User: What is the target, and where does the binder sit on it?

Model: It is glutaredoxin 2 from Thermotogae. The binder, a nanobody, covers a site made of a strand, neighbouring helices and loops. All structures and outcomes here are computed, with effects on binding predicted from modelled interfaces rather than measured.

User: Here are the sequences, each numbered sequentially, without antibody numbering.

Target: MKAFYFKNKSCSVCKAFFPKFLEICYEYNIPYEIVEVTENQEKSAQLLVFTVPTIIFLDEEGKEVKRFAQYFGTNEIRNFLDRYFTILDQKSGRR

Starting nanobody: QVQLVESGGGLVQPGGSLRLSCAASGFTISNYIVAWFRQAPGKEREGVSWLSASGSKRTYVDSVKDRFTISRHNANNTVYLQMNMLKPEDTAIYYCAAVQDLSGDDVGEVDKYWGQGTQVTVSS

Predicted complex (target, then binder):
């Protein structure tokens, strides 16, 4: 799994949430990339990122499996990740 | 066949109005986050307006706030952008986009669709 964190320099919500995003990525062992949308407008547009902060999760094949935009908190992210890894463990047979 | 088709672009005078339409076919737009983007000549594509999947939240880039209104009409599977008080700076190709909003803790591939674009030109 890989995560993107989309932000810009003037976004105070992005600054406040960023440590929480890092904590979650560390807790779940998720590699991440930070995207400054004002410096990456075409990449942001092609990924359909309009608001910041936005978090996008990709699976191991690089396919988008979840996004969080505008109104989200750490609980929603953790609930998604818990379910994602539970389903992945069931498919792999590791229990 | 899945597609988004924009229409309603054209040439309009400064201060005028246009209504862009984005018709979805092959899928139901009601469960998608929908957005309008625009690309002016020689510039990167920028976000203009965004509507949540539930329809309860609307967002606009500051330069169009209070002039543009995004809406969705589920009965005809269409998204609209009402553009009022148009300025020469609004001249661009306007693109409709949709991204699937998977509910709750659902896991799956997120569908994303782009329209082909419609030209808006604001000039006297």
């Amino acid at each position: 799994m890989k995560a993107f964190y989309f932000k810009n320099k003037s976004c105070s919500v992005c600054k406040a949430f960023f440590p929480k995003f890092l904590e979650i990525c560390y807790e779940y062992n998720i590699p991440y990339e930070i995207v400054e949308v004002t410096e990456n407008q075409e990449k942001s547009a092609q990924l359909l990122v309009f608001t910041v902060p936005t978090i996008i999760f990709l699976d191991e094949e690089g396919k988008e499996v979840k996004r969080f935009a505008q109104y989200f908190g750490t609980n929603e992210i953790r609930n998604f990740l818990d379910r994602y890894f539970t389903i992945l463990d069931q498919k792999s047979g590791r229990r | 066949q899945v597609q988004l088709v924009e229409s309603g672009g054209g040439l309009v005078q400064p201060g005028g109005s246009l209504r862009l339409s984005c018709a979805a076919s092959g899928f139901t737009i009601s469960n998608y986050i929908v957005a309008w983007f625009r690309q002016a000549p020689g510039k990167e594509r920028e976000g203009v307006s965004w509507l949540s999947a539930s329809g309860s939240k609307r967002t606009y880039v500051d330069s169009v706030k209070d002039r543009f209104t995004i809406s969705r009409h589920n009965a005809n599977n269409t998204v609209y952008l009402q553009m009022n008080m148009l300025k020469p700076e609004d001249t661009a190709i306007y693109y409709c986009a949709a991204v699937q909003d998977l509910s709750g803790d659902d896991v799956g591939e997120v569908d994303k669709y782009w329209g082909q674009g419609t030209q808006v030109t604001v000039s006297s």

Each mutant is built on the running best and compared with it. What does G108Q in CDR3 do?

Model: It is predicted to leave the complex's stability about unchanged, so the starting design stays. Glutamine, like glycine, only brushes the target's Glu64 and Val65.

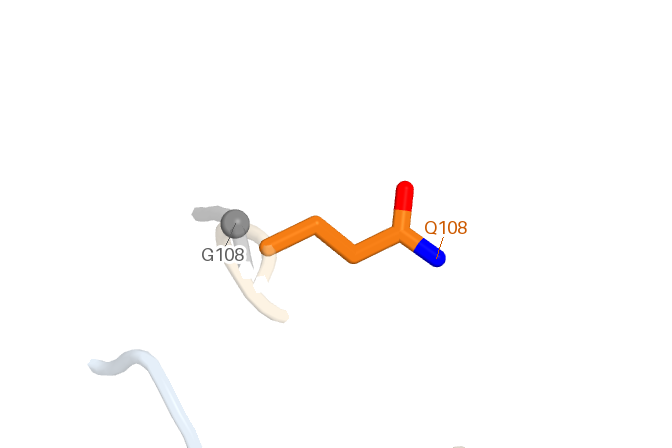
G108Q, with no target residue close enough to draw; close-ups show old side chains in gray, new ones in orange and target residues in blue. Dashes in these pictures mark polar contacts in a single prediction; the text counts only contacts that most of the models share.

User: And V107F, next door?

Model: This mutant is predicted to stabilize the complex and becomes the running best. Valine rests against the target's Phe80, Arg83, Tyr84 and Ile87. Phenylalanine keeps these contacts and reaches target Val65 and Lys66, probably filling the largely hydrophobic patch between helix and strand better. Binder Asp106 also gains a salt bridge to target Arg83 and a backbone hydrogen bond to Lys66.

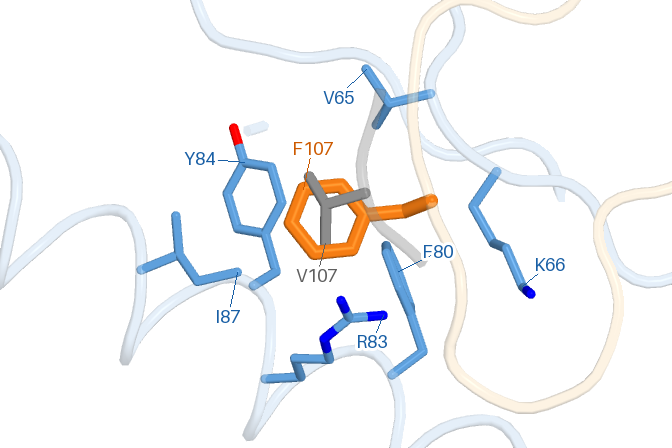
V107F with target Val65, Lys66, Phe80, Arg83, Tyr84 and Ile87.

User: What about V110Y, also in CDR3?

Model: It is predicted to destabilize the complex and is dropped. Tyrosine reaches further along the target strand, hydrogen bonding to Arg67's backbone, but loses valine's backbone-to-backbone hydrogen bond with target Glu64. That pairing may matter more than extra reach.

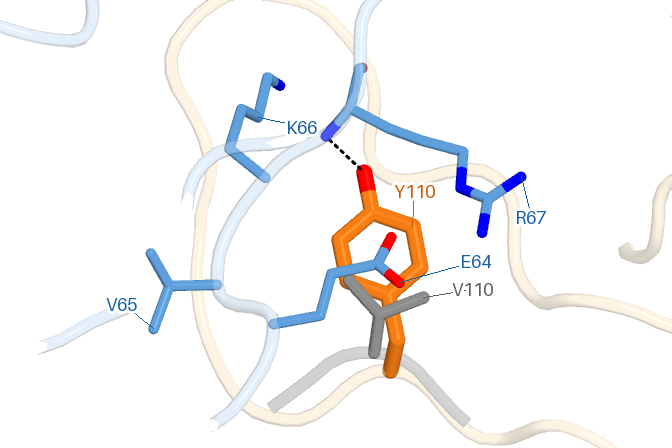
V110Y with target Glu64, Val65, Lys66 and Arg67.

User: How do W50H in CDR2 and G104Y in CDR3 fare together?

Model: The pair is predicted to destabilize the complex, so neither stays. Tryptophan covers the target's Phe50, Thr51 and Gln70, while the smaller histidine keeps only Phe50. Tyrosine adds a hydrogen bond to target Glu76, but binder Leu102 loses its backbone bond to target Lys66. Either mutation could be responsible.

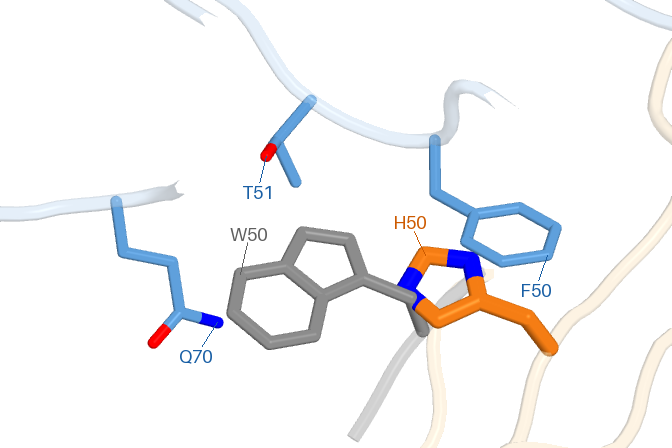
W50H with target Phe50, Thr51 and Gln70.

User: And G108K with Y113S, both in CDR3?

Model: They are predicted to destabilize the complex and are discarded, though the mutant's placement is too uncertain to read contacts from. In the running best, Gly108 now pairs its backbone with target Val65, and Tyr113 grazes target Leu48.

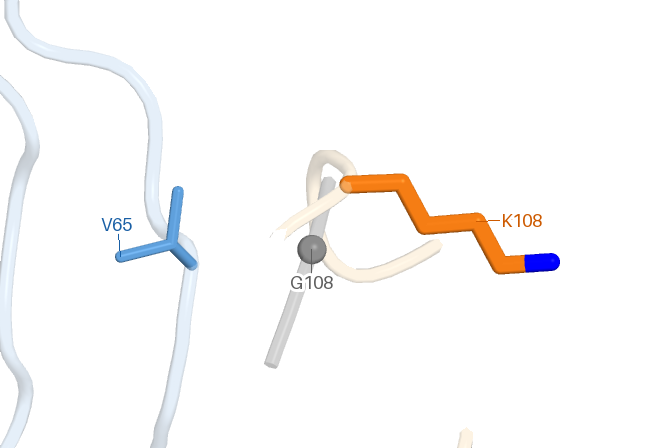
G108K with target Val65.

User: What does G104D do alone?

Model: Aspartate here is predicted to destabilize the complex, so glycine stays. Its own backbone bond to target Lys66 survives, but binder Leu102's shifts to Ser103. Binder Asp105 leaves target Asn79, and Asp106 loses its salt bridge to target Arg83. A side chain here seems to reshape the loop.

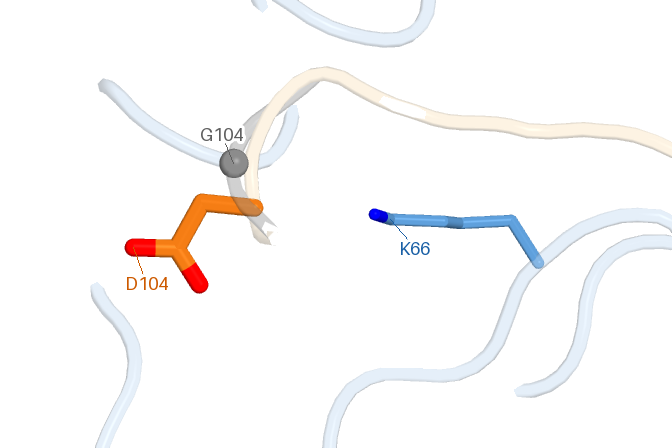
G104D with target Lys66.

User: What about A97G, at the base of CDR3?

Model: Removing the methyl group is predicted to stabilize the complex, giving a new running best. Both residues only graze target Leu48, but binder Lys112 now reaches target Leu47, and framework Trp114 reaches target Gln46. The extra room may let these neighbours settle closer.

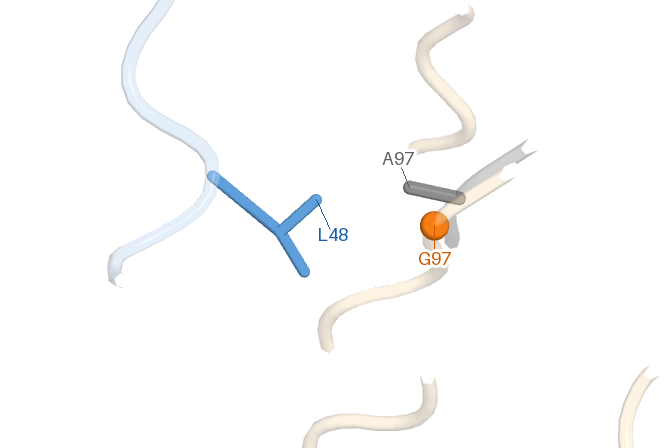
A97G with target Leu48.

User: And G104R?

Model: The mutant is predicted to destabilize the complex and is set aside. The bond from position 104 to target Lys66 persists, but again Leu102 loses its own, and Asp105 leaves target Asn79. Tyrosine, aspartate and arginine all bring these losses, suggesting that the loop needs glycine's flexibility or small size.

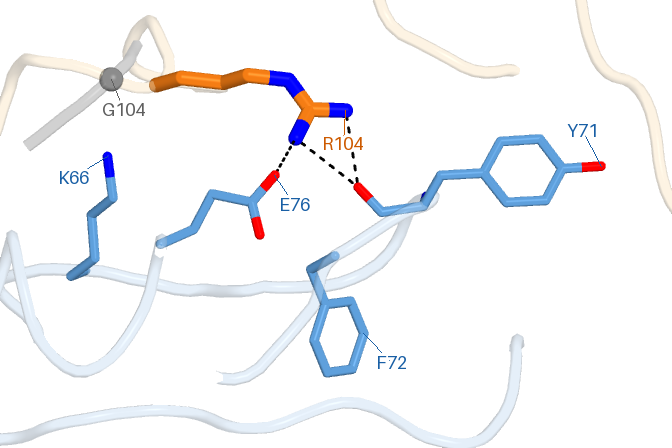
G104R with target Lys66, Tyr71, Phe72 and Glu76.

User: What happens with D105A?

Model: Predicted stability hardly moves, and the running best stands. Aspartate lies against the target's Asn79 and Arg83, and alanine keeps only Asn79. This aspartate forms no salt bridge, which may be why its charge seems dispensable.

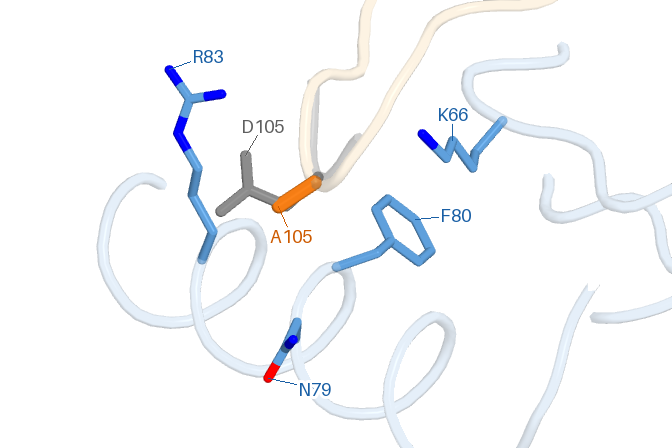
D105A with target Lys66, Asn79, Phe80 and Arg83.

User: How about L102Y with E109P in CDR3?

Model: Together they are predicted to stabilize the complex, and both join the running best. Tyrosine keeps leucine's backbone bond to target Lys66. Proline gives up glutamate's salt bridge to target Lys63 and only skims Glu64. The contacts don't explain the gain; proline might stiffen the loop, but neither mutation is tested alone.

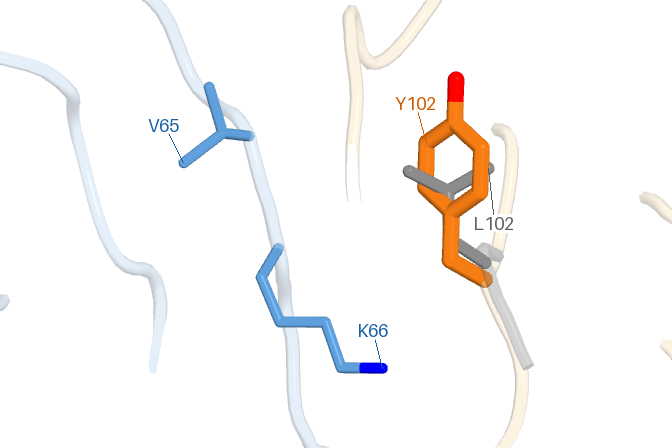
L102Y with target Val65 and Lys66.

User: And D106F?

Model: It is predicted to destabilize the complex greatly and is rejected. Aspartate's salt bridge to target Arg83 and backbone bond to Lys66 vanish, and phenylalanine finds no lasting contact. Binder Tyr102 and Gly104 also let go of Lys66, so the aspartate probably anchors this whole stretch.

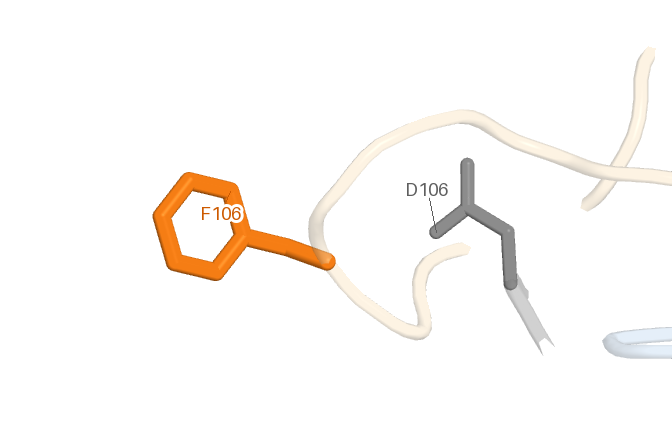
D106F, with the old binder laid onto the new pose and no target residue close enough to draw.

User: What about D101G, earlier in the loop?

Model: This one is predicted to destabilize the complex, so aspartate remains. It merely brushes target Arg67, and glycine makes no steady contact. So small a difference explains little, though lost charge attraction or a floppier loop could contribute.

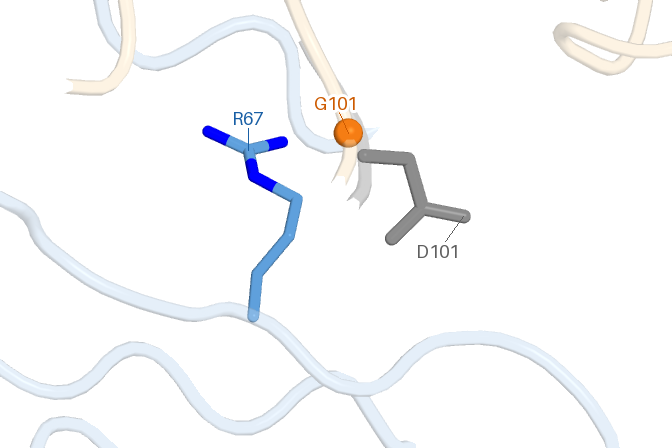
D101G with target Arg67.

User: What does S54D do in CDR2?

Model: No real change in stability is predicted, and serine is kept. Neither residue is in steady contact with the target.

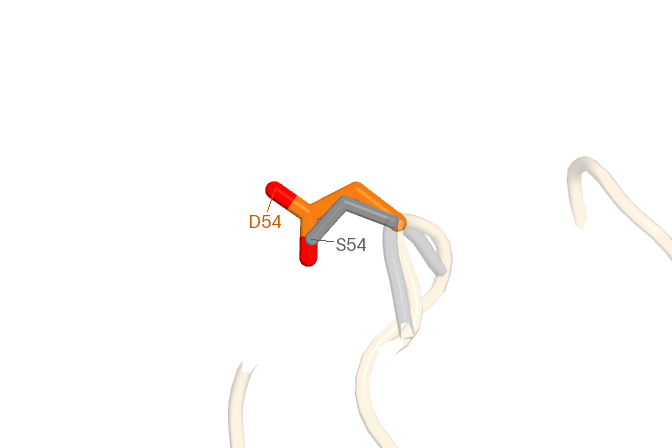
S54D, with no target residue close enough to draw.

User: And S56D?

Model: The complex is predicted to be about as stable as before, so the running best holds. Here too, neither serine nor aspartate engages the target, leaving the charge without a partner.

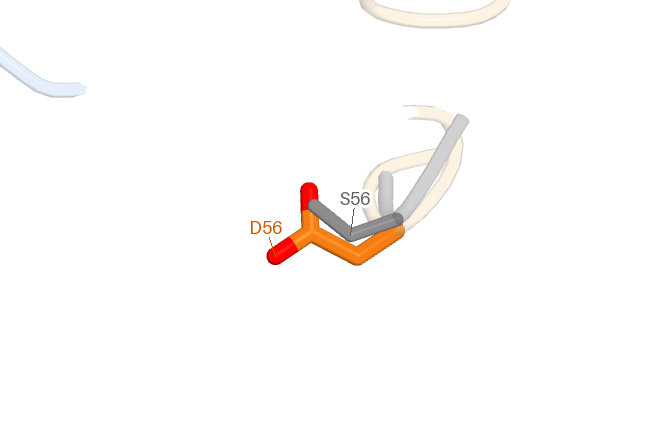
S56D, with no target residue close enough to draw.

User: What about V110I?

Model: One added carbon is predicted to destabilize the complex severely, so valine stays. Isoleucine keeps the backbone pairing with target Glu64 and adds contact with Lys66, but binder Tyr102 and Gly104 lose their bonds to that lysine. With tyrosine also unfavorable, the position seems to lack room for anything larger than valine.

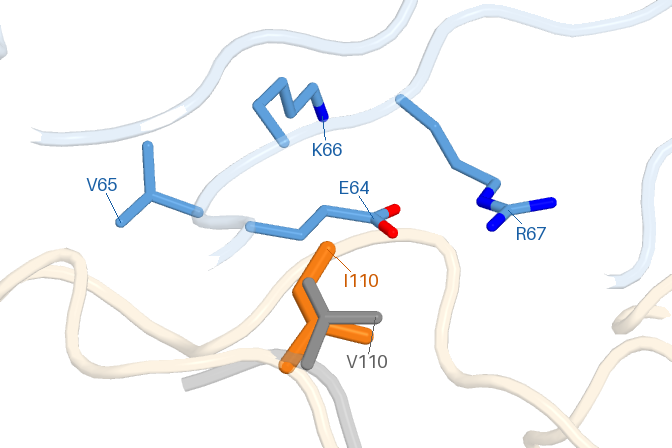
V110I with target Glu64, Val65, Lys66 and Arg67.

User: How do D105L and F107S fare?

Model: They are predicted to destabilize the complex greatly, and both are dropped. Leucine keeps target Arg83 but loses Asn79. Serine abandons phenylalanine's entire patch, and binder residues 102, 104 and 106 lose their bonds to target Lys66. Since position 105 tolerates alanine, the missing ring is the likelier cause, though this isn't isolated.

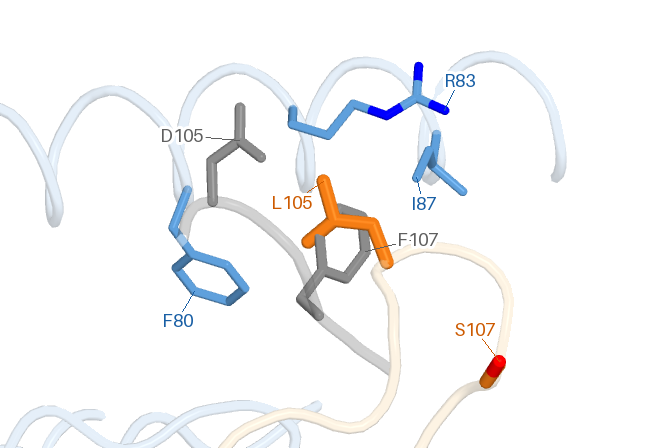
F107S and D105L with target Phe80, Arg83 and Ile87, the old binder laid onto the new pose.

User: And K57M in CDR2 with G108R?

Model: This combination is predicted to destabilize the complex and isn't carried forward. Methionine keeps lysine's contact with target Tyr71 and adds Gln70. Arginine loses glycine's backbone pairing with target Val65, while Tyr102 and Gly104 lose their bonds to target Lys66. Arginine may disturb the loop, but glutamine there is neutral in the starting design, and methionine's share is unknown.

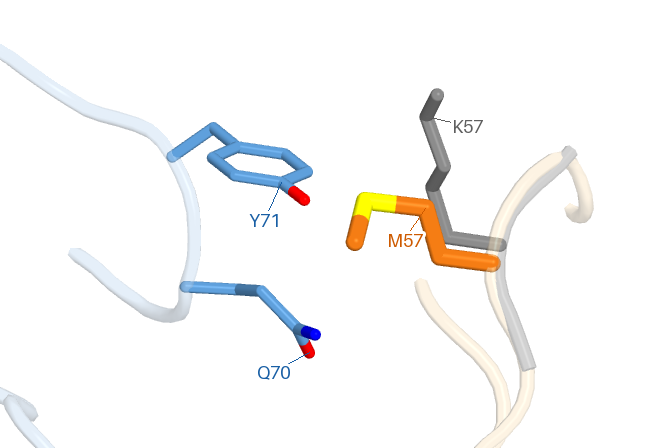
K57M with target Gln70 and Tyr71.

User: What about G97L with G108D?

Model: The pair is predicted to destabilize the complex sharply and is discarded. No reliable pose emerges, so new contacts are unknown. Leucine might crowd the space by target Leu48, or aspartate might upset the pairing with target Val65.

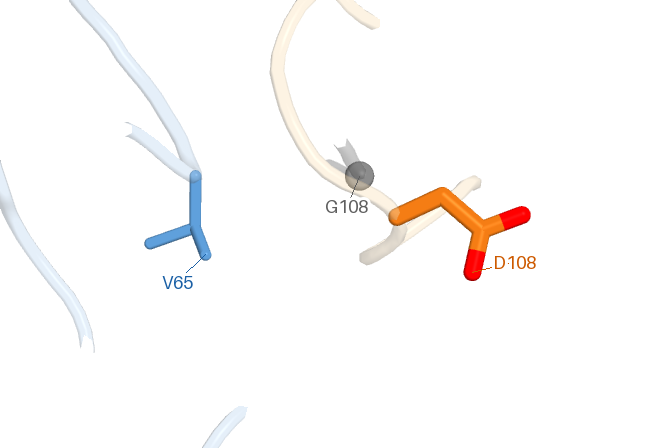
G108D with target Val65.

User: Which design is best overall?

Model: The one carrying A97G, L102Y, V107F and E109P. Relative to the start, it is predicted to stabilize the complex greatly, and its interface is modelled with confidence.

Final nanobody: QVQLVESGGGLVQPGGSLRLSCAASGFTISNYIVAWFRQAPGKEREGVSWLSASGSKRTYVDSVKDRFTISRHNANNTVYLQMNMLKPEDTAIYYCGAVQDYSGDDFGPVDKYWGQGTQVTVSS

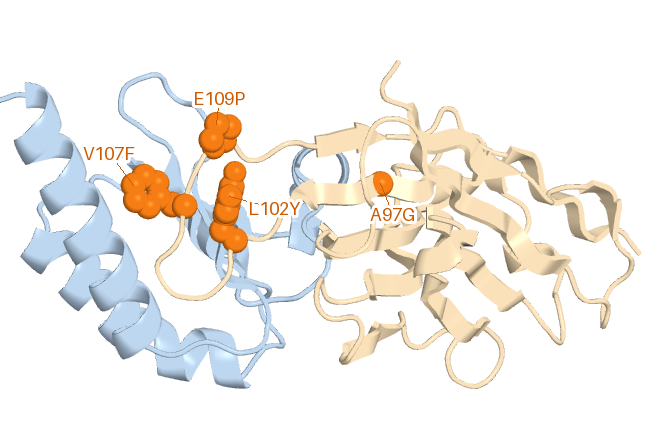
The final complex, with the target pale blue, the binder pale orange and side chains that differ from the start as orange spheres.

User: What does this target want from a binder?

Model: The predictions favor a CDR3 that grips the target's Glu64 to Lys66 through backbone hydrogen bonds, from binder positions 102, 104, 106, 108 and 110. They favor an aromatic ring at 107, against target Phe80, Tyr84 and Ile87, and aspartate at 106, paired with target Arg83. Glycine suits 97 and 104, valine suits 110 and aspartate suits 101, while Tyr102 and Pro109 are supported only as a pair.

Outside CDR3, binder Trp50 covers target Phe50, and framework Phe37 and Trp114 cover target Ala45 and Leu48, though none is tested alone. Binder positions 54, 56 and 105 tolerate the single changes tried.

The predictions argue against side chains at 104, extra bulk at 110, and losing the acid at 106. Less firmly, they disfavor a small polar residue at 107 and charges at 108. New contacts tend not to pay when they cost the loop its backbone bonds to the target strand.